Interviewer: The target is a bacterial organic solvent tolerance-like N-terminal domain-containing protein.

Target sequence: MKNYLLIFALGLMVLTSKVFAQSASLSLSGESHDINLPVEITANSLSINQSSNSAIFEGTAYVGQGSLRLSADKIVVSYDQETGKVTSIEATGKVIFTNGEDVAEAESAIYKIDTGLLKMSGNVLLVQGKSTISGNYLDMNILENIASLTGNVKTTLAPN

Starting binder: QSARFRIIIVNDDDDDADDAFRTLMSAAQSKGMQEALEEAAKLDDGEVTIRVENGKVTVTVSN

Predicted starting complex, target first:
């Protein structure tokens, strides 16, 4: 379980770097990715859905590890009952992910651990420094380092 | 006023990290958790903290 938030965050980090500049490399070397740091989760409620093998965190839900921060109205963590491993992390409602100064926002996001697929939808906004890119849908394959932002895509590349 | 949850999962080099989440979910359904929630709800800004470390779960109430 502890590595799954980091894998989710690494996927978002790779996405933000790749989407903002097709020729850019992953340049977030200043960010700490110590997977041994404690994971903190806060919410107004926690409930278990045994029919779907998931834990549901609702009400200003937050997950953090080091510099990685994820917030949403609701976060659902799904797991495989036989192995105990986390299979997906889904965030809905005012989704904000940050890693240092890099920000990703959307109405929803879902990360599938076993396939490396990250999907974000609903007013997707990616911010790195003063540069932004926005669109309606983001699809990323973290294992293949391939990303696509679609739906009314707009970019603002601010000079220093 | 509803109580808030705080969950802290501490990584240990020799831990079976895959079982930490299952352990947390079992603790969240326990009678001890329900009692902690009721106690926290009586406090201004009451909070229930669940700490998972080395396969051990502790539940505390604070404000």
């Amino acid at each position: 379980m502890k590595n799954y938030l980091l894998i989710f965050a690494l996927g978002l980090m790779v996405l933000t770097s790749k989407v903002f500049a097709q020729s850019a490399s992953l340049s977030l070397s200043g960010e700490s990715h110590d997977i041994n740091l404690p994971v903190e989760i806060t919410a107004n409620s926690l409930s278990i859905n045994q029919s779907s093998n998931s834990a549901i965190f609702e009400g200003t839900a937050y997950v953090g590890q080091g510099s990685l921060r994820l917030s949403a109205d609701k976060i659902v963590v799904s797991y495989d009952q036989e192995t105990g491993k986390v299979t997906s992390i889904e965030a809905t409602g005012k989704v904000i992910f940050t890693n240092g100064e890099d920000v990703a926002e959307a109405e929803s996001a879902i990360y599938k651990i076993d396939t490396g697929l990250l999907k974000m939808s609903g007013n997707v906004l990616l911010v790195q420094g003063k540069s932004t890119i926005s669109g309606n849908y983001l699809d990323m394959n973290i294992l293949e380092n391939i990303a696509s932002l679609t739906g009314n895509v707009k970019t603002t590349l601010a000079p220093n | 006023q509803s109580a808030r949850f705080r969950i802290i999962i501490v990584n240990d080099d020799d831990d079976d990290a895959d079982d930490a989440f299952r352990t947390l979910m079992s603790a969240a359904q326990s009678k001890g958790m329900q009692e902690a929630l009721e106690e926290a709800a009586k406090l201004d800004d009451g909070e229930v903290t669940i700490r998972v470390e080395n396969g051990k779960v502790t539940v505390t109430v604070s404000n």

Designer: Every structure here is modeled, and every outcome is a prediction drawn from it, not a measurement.

Interviewer: What happens with valine in place of Phe21 and histidine in place of Arg22, in the binder's helix?

Designer: Predicted affinity is lower, so the start remains the parent sequence. Phe21 rests against target Val77, Tyr79 and Val86, while Arg22 hydrogen-bonds to target Gln81's backbone. Valine may be too small for that hydrophobic patch, but the mutant cannot be placed reliably.

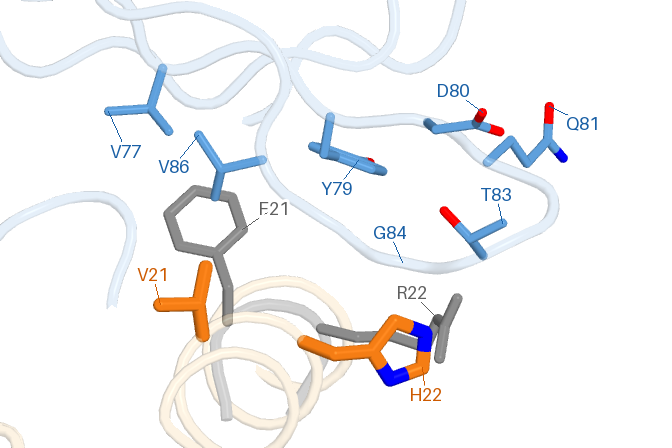
Valine and histidine replace binder Phe21 and Arg22 near target Tyr79 and Gln81, with old side chains gray, new ones orange and target residues blue. These views use one predicted model apiece and draw its polar contacts as dashes; the text follows the consensus of the predictions, so the two can differ.

Interviewer: And tryptophan in place of Phe21?

Designer: It is predicted to be tolerated, without gain, and is not kept. The larger ring retains target Val77, Tyr79 and Val86, and trades Met1 for Ile41 and Phe57. The patch apparently has room for it.

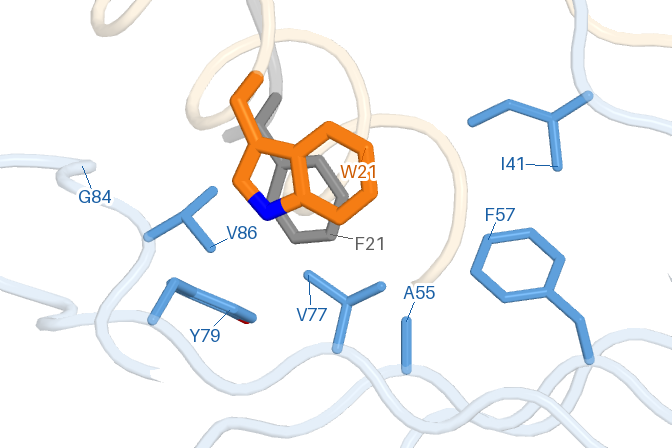
Tryptophan replaces binder Phe21 among target Ile41, Phe57 and Tyr79.

Interviewer: What about glutamate in place of both Asp15 and Ala17?

Designer: Predicted affinity is essentially unchanged, and the parent sequence stays. Loop residue Asp15 has no lasting target contact, and helical Ala17 only grazes target Met1. Neither glutamate finds a steady partner.

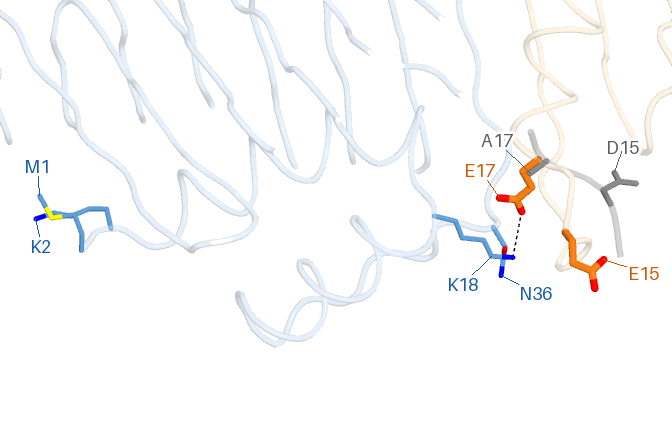
Glutamates replace binder Asp15 and Ala17, with target Met1, Lys2 and Asn36.

Interviewer: How about leucine in place of Ile9, proline in place of Asn11 and isoleucine in place of Arg51?

Designer: This mutant is expected to be a stronger binder and becomes the parent sequence. Leu9, on the first strand, keeps the backbone hydrogen bond to target Val39 and now packs against it too. Loop position 11 moves from target Lys2 to Asn36 and Leu37, while binder Gln29 loses its contacts. Position 51, on the second strand, makes no steady contact either way. No replacement can be credited alone.

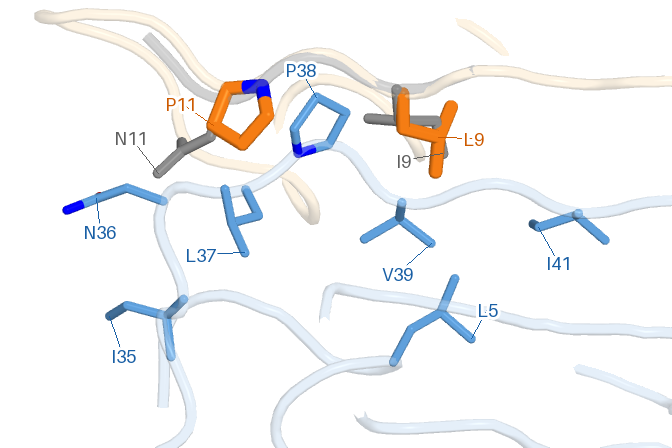
Leucine and proline replace binder Ile9 and Asn11 beside target Asn36, Leu37 and Val39.

Interviewer: Valine in place of Ile7, with isoleucine in place of Asp18?

Designer: The pair is predicted to be advantageous and is carried forward. Val7 preserves the strand's backbone pairing with target Ile41. Helix position 18 switches from target Tyr4 to Val86, plausibly extending the hydrophobic interface, and binder Asp19 gains a salt bridge with target Lys85.

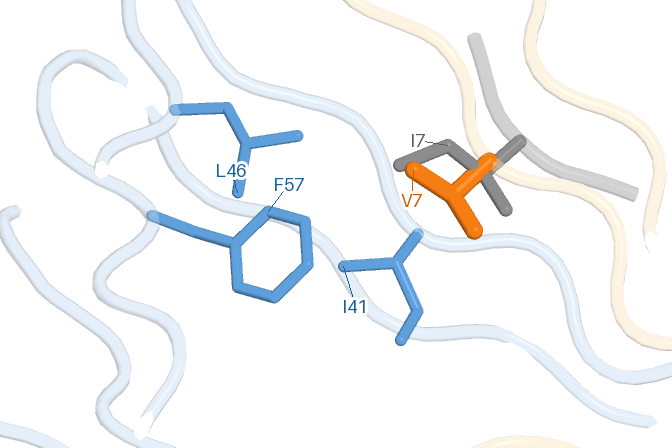
Valine replaces binder Ile7 near target Ile41 and Phe57.

Interviewer: What of glutamine in place of Leu9 and phenylalanine in place of Arg22?

Designer: They are expected to hurt badly and are dropped. Leu9 lies against target Val39, and Arg22 now touches target Tyr79 and hydrogen-bonds to Gly84's backbone. Polar glutamine may suit Val39 poorly, though the mutant has no dependable bound arrangement to inspect.

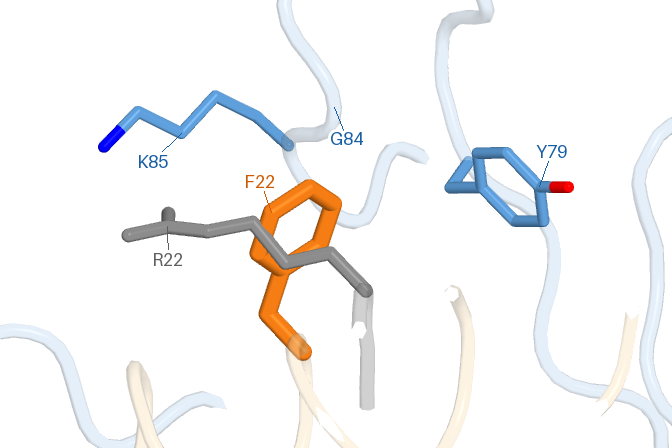
Phenylalanine replaces binder Arg22 near target Tyr79, Gly84 and Lys85.

Interviewer: And glutamate in place of Asp16, with tyrosine in place of Phe21?

Designer: Predicted affinity is lower, so neither stays. Loop position 16 exchanges target Lys2 for Ile35. Tyr21 hydrogen-bonds to the backbones of target Ala55 and Val77 but loses Phe57. Those bonds may not repay the cost of burying a hydroxyl, although the glutamate could also contribute.

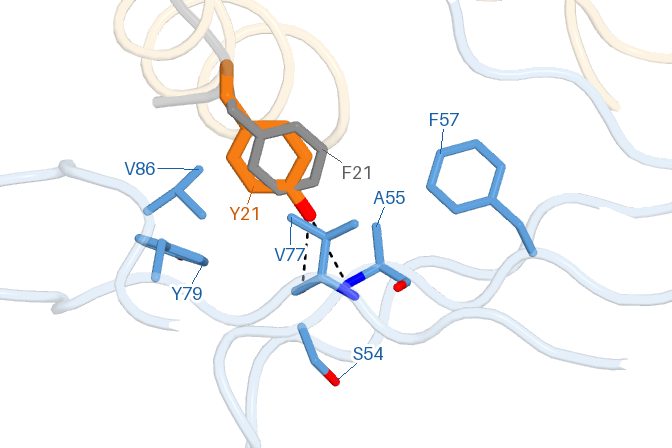
Tyrosine replaces binder Phe21 among target Ala55, Phe57 and Val77.

Interviewer: What does histidine in place of Leu9 do?

Designer: It is predicted to be severely damaging, and leucine stays. Leu9 offers target Val39 both backbone pairing and nonpolar contact, whereas this mutant's placement is uncertain. As a lone replacement, it suggests that a polar ring fits poorly here.

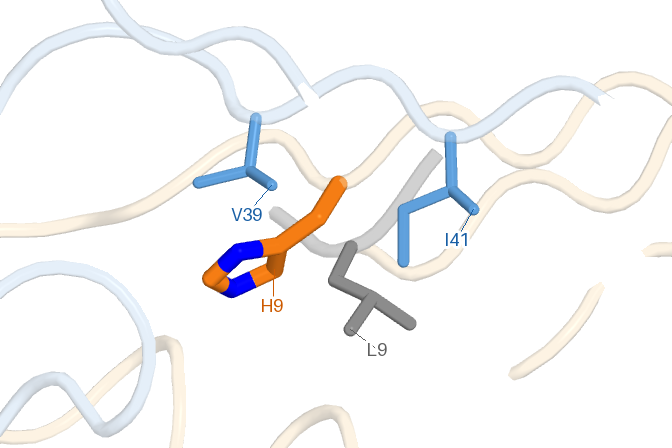
Histidine replaces binder Leu9 beside target Val39 and Ile41.

Interviewer: How about asparagine in place of Phe5, tyrosine in place of Asp19 and leucine in place of Met25?

Designer: This is expected to be a much weaker binder and is set aside. In the parent sequence, strand residue Phe5 covers target Ser45 and Leu46, while helical Asp19 pairs with target Lys85 and Met25 meets target Ile48 and Tyr79. Losing the ring or the charge could matter, but no trustworthy complex emerges to settle it.

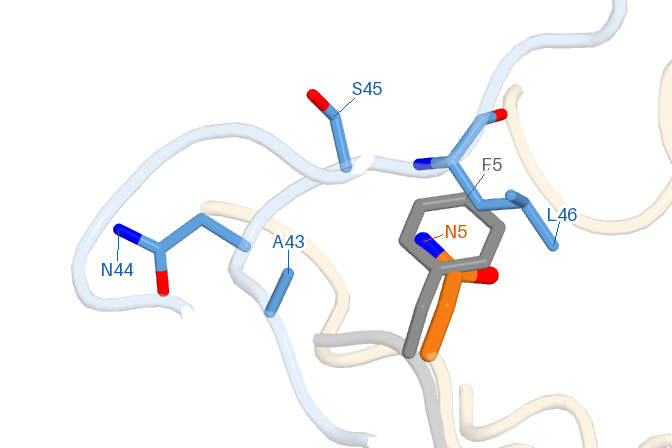
Asparagine replaces binder Phe5 near target Ser45 and Leu46.

Interviewer: Asparagine in place of Arg22?

Designer: That is expected to hurt and is not retained. Asparagine hydrogen-bonds to target Val86's backbone but gives up Tyr79 and Gly84. The salt bridge between binder Asp19 and target Lys85 also disappears, as do contacts with target Pro38, so the cost may be partly indirect.

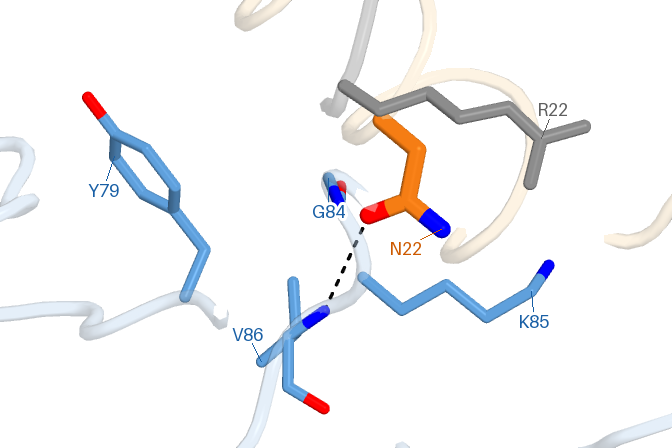
Asparagine replaces binder Arg22 near target Tyr79, Gly84 and Val86.

Interviewer: What about methionine in place of Ala3 and proline in place of Arg22?

Designer: Predicted affinity is higher, and both enter the parent sequence. Strand position 3 still only brushes target Asn44, and Pro22 scarcely reaches target Gly84. Removing arginine may relieve repulsion from target Lys85, but asparagine removes that charge too, so this cannot be the whole explanation. New hydrogen bonds, from binder Arg4 to target Gly59 and binder Asp14 to target Asn36, may contribute.

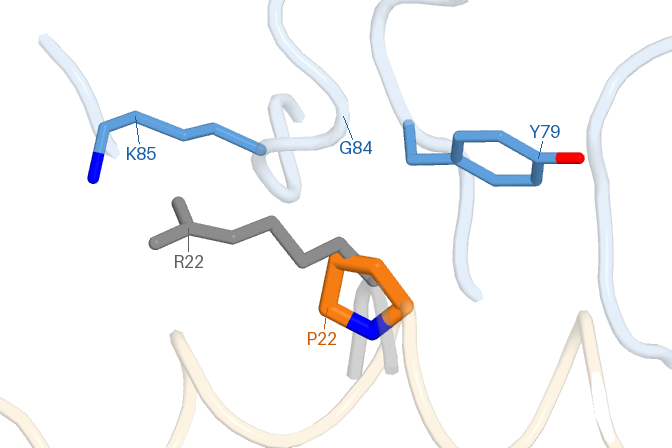
Proline replaces binder Arg22 beside target Gly84 and Lys85.

Interviewer: And isoleucine in place of Pro11, glutamine in place of Asp16 and tryptophan in place of Phe21?

Designer: Together they are predicted to be highly damaging, and none is kept. Position 11 loses target Pro38, position 16 loses target Ile35, and the loop's backbone hydrogen bonds to target Asn36 vanish. Tryptophan still occupies the hydrophobic patch and is tolerated in the starting binder, so the loop changes seem the likelier cause.

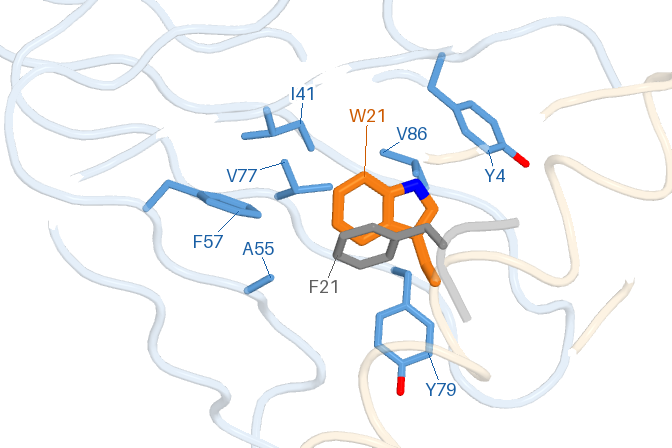
Tryptophan replaces binder Phe21 among target Ile41, Phe57 and Val86.

Interviewer: What comes of methionine in place of Ala28?

Designer: It is expected to help and joins the parent sequence. From this helix position, alanine touches only target Ile48, while methionine also reaches Leu46. The longer nonpolar side chain probably covers that hydrophobic surface more fully.

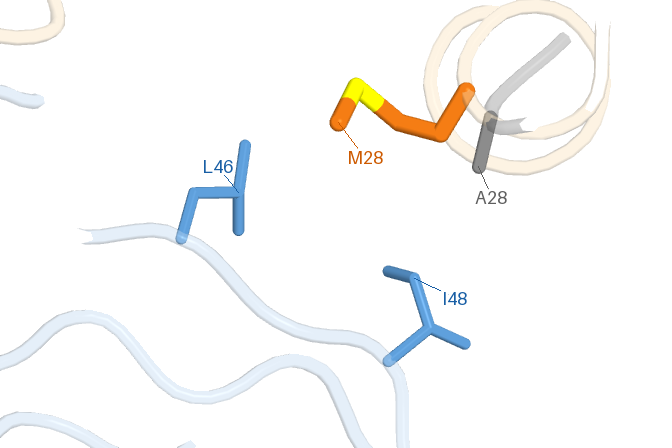
Methionine replaces binder Ala28 beside target Leu46 and Ile48.

Interviewer: Threonine in place of Asp13, with methionine in place of Ala17?

Designer: Predicted affinity is far lower, so both are discarded. Loop position 13 loses a faint contact with target Asn36. Met17 keeps target Val39 but loses Pro38 and the backbone hydrogen bond to Ile35, and neighboring binder residues lose contacts too. Methionine may be too bulky for this close approach, though its effect is not isolated.

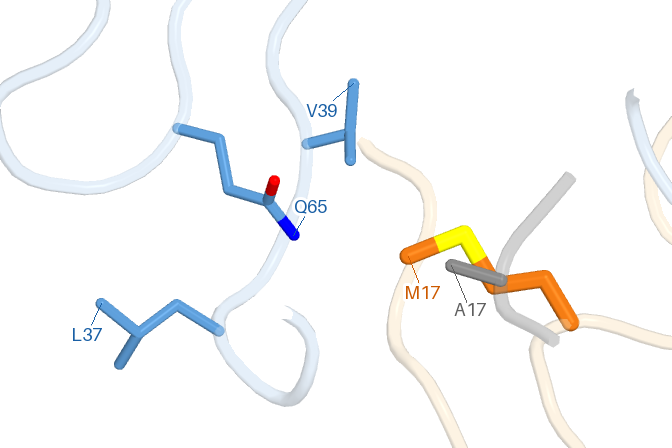
Methionine replaces binder Ala17 near target Leu37, Val39 and Gln65, with the old binder overlaid on the new pose.

Interviewer: How about tyrosine in place of Phe21 and glutamine in place of Met25?

Designer: The mutant is expected to be a weaker binder, and the parent sequence stands. The binder shifts, with Tyr21 leaving target Ala55, Phe57, Val77 and Val86 for Asn53 and Gly84. Gln25 keeps target Ile48 but exchanges Ala55 and Tyr79 for Gln50. Added polarity plausibly draws this helix face out of the hydrophobic patch.

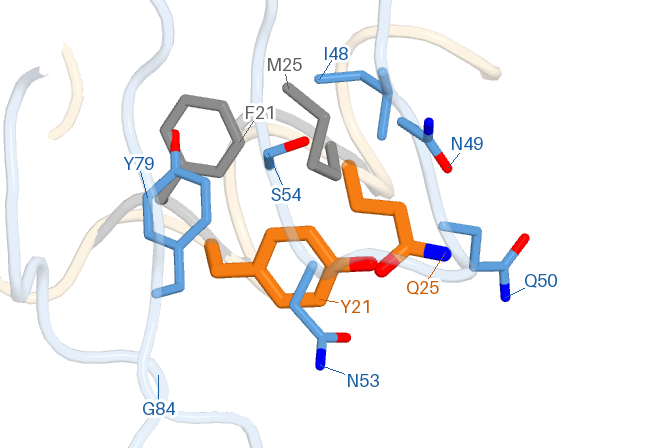
Tyrosine and glutamine replace binder Phe21 and Met25 near target Ile48, Asn53 and Tyr79, with the old binder overlaid on the new pose.

Interviewer: And glutamate in place of Ser26?

Designer: It is predicted to be neutral and is not adopted. Neither side chain engages the target steadily from this helix position.

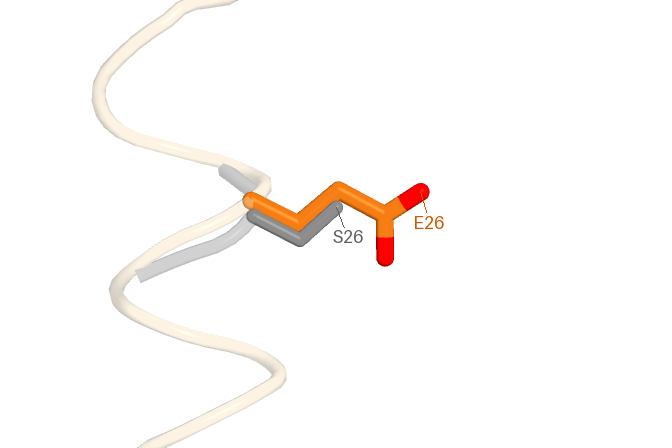
Glutamate replaces binder Ser26, with no target residue close enough to draw.

Interviewer: Asparagine in place of Ser2?

Designer: Predicted affinity is about the same, so serine stays. This loop position has no persistent target contact before or after.

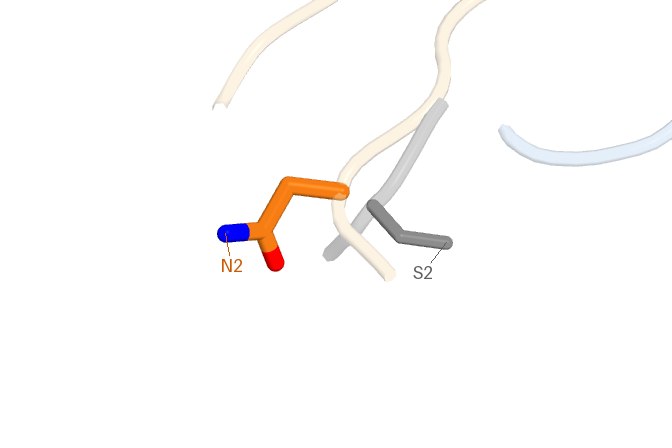
Asparagine replaces binder Ser2, with no target residue near enough to show.

Interviewer: Which design comes out best overall?

Designer: The one carrying Met3, Val7, Leu9, Pro11, Ile18, Pro22, Met28 and Ile51. Its predicted affinity is far higher than the starting binder's, and its interface is modeled with confidence.

Final binder: QSMRFRVILVPDDDDDAIDAFPTLMSAMQSKGMQEALEEAAKLDDGEVTIIVENGKVTVTVSN

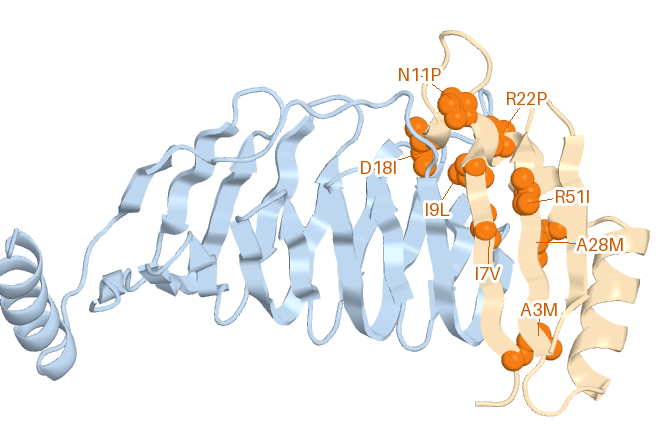
The final complex shows the target in pale blue and the binder in pale orange, with side chains that differ from the start as orange spheres.

Interviewer: What does this target want from a binder?

Designer: The predictions favor a strand whose backbone pairs with target Ala43, Ile41 and Val39 through nonpolar binder residues, here Phe5, Val7 and Leu9. Alongside them, binder Arg4 hydrogen-bonds to target Thr42 and Asn44, and binder Arg6 forms a salt bridge with target Glu40, although neither arginine is varied.

They also favor a hydrophobic helix face. Binder Phe21 sits among target Ala55, Phe57, Val77, Tyr79 and Val86, flanked by binder Ile18 and Met25, while a long nonpolar side chain at position 28 reaches target Leu46 and Ile48. At the edges, acidic binder Asp19 complements target Lys85, and binder Pro11 and small Ala17 fit closely against the target's loop from Ile35 to Pro38.

The predictions argue against polar side chains at binder position 9 and asparagine at 22. More tentatively, since the evidence comes from combined replacements, they disfavor a small or hydroxyl-bearing residue at 21, polarity at 5 or 25, bulk at 17, and changes that loosen the binder's loop from the target.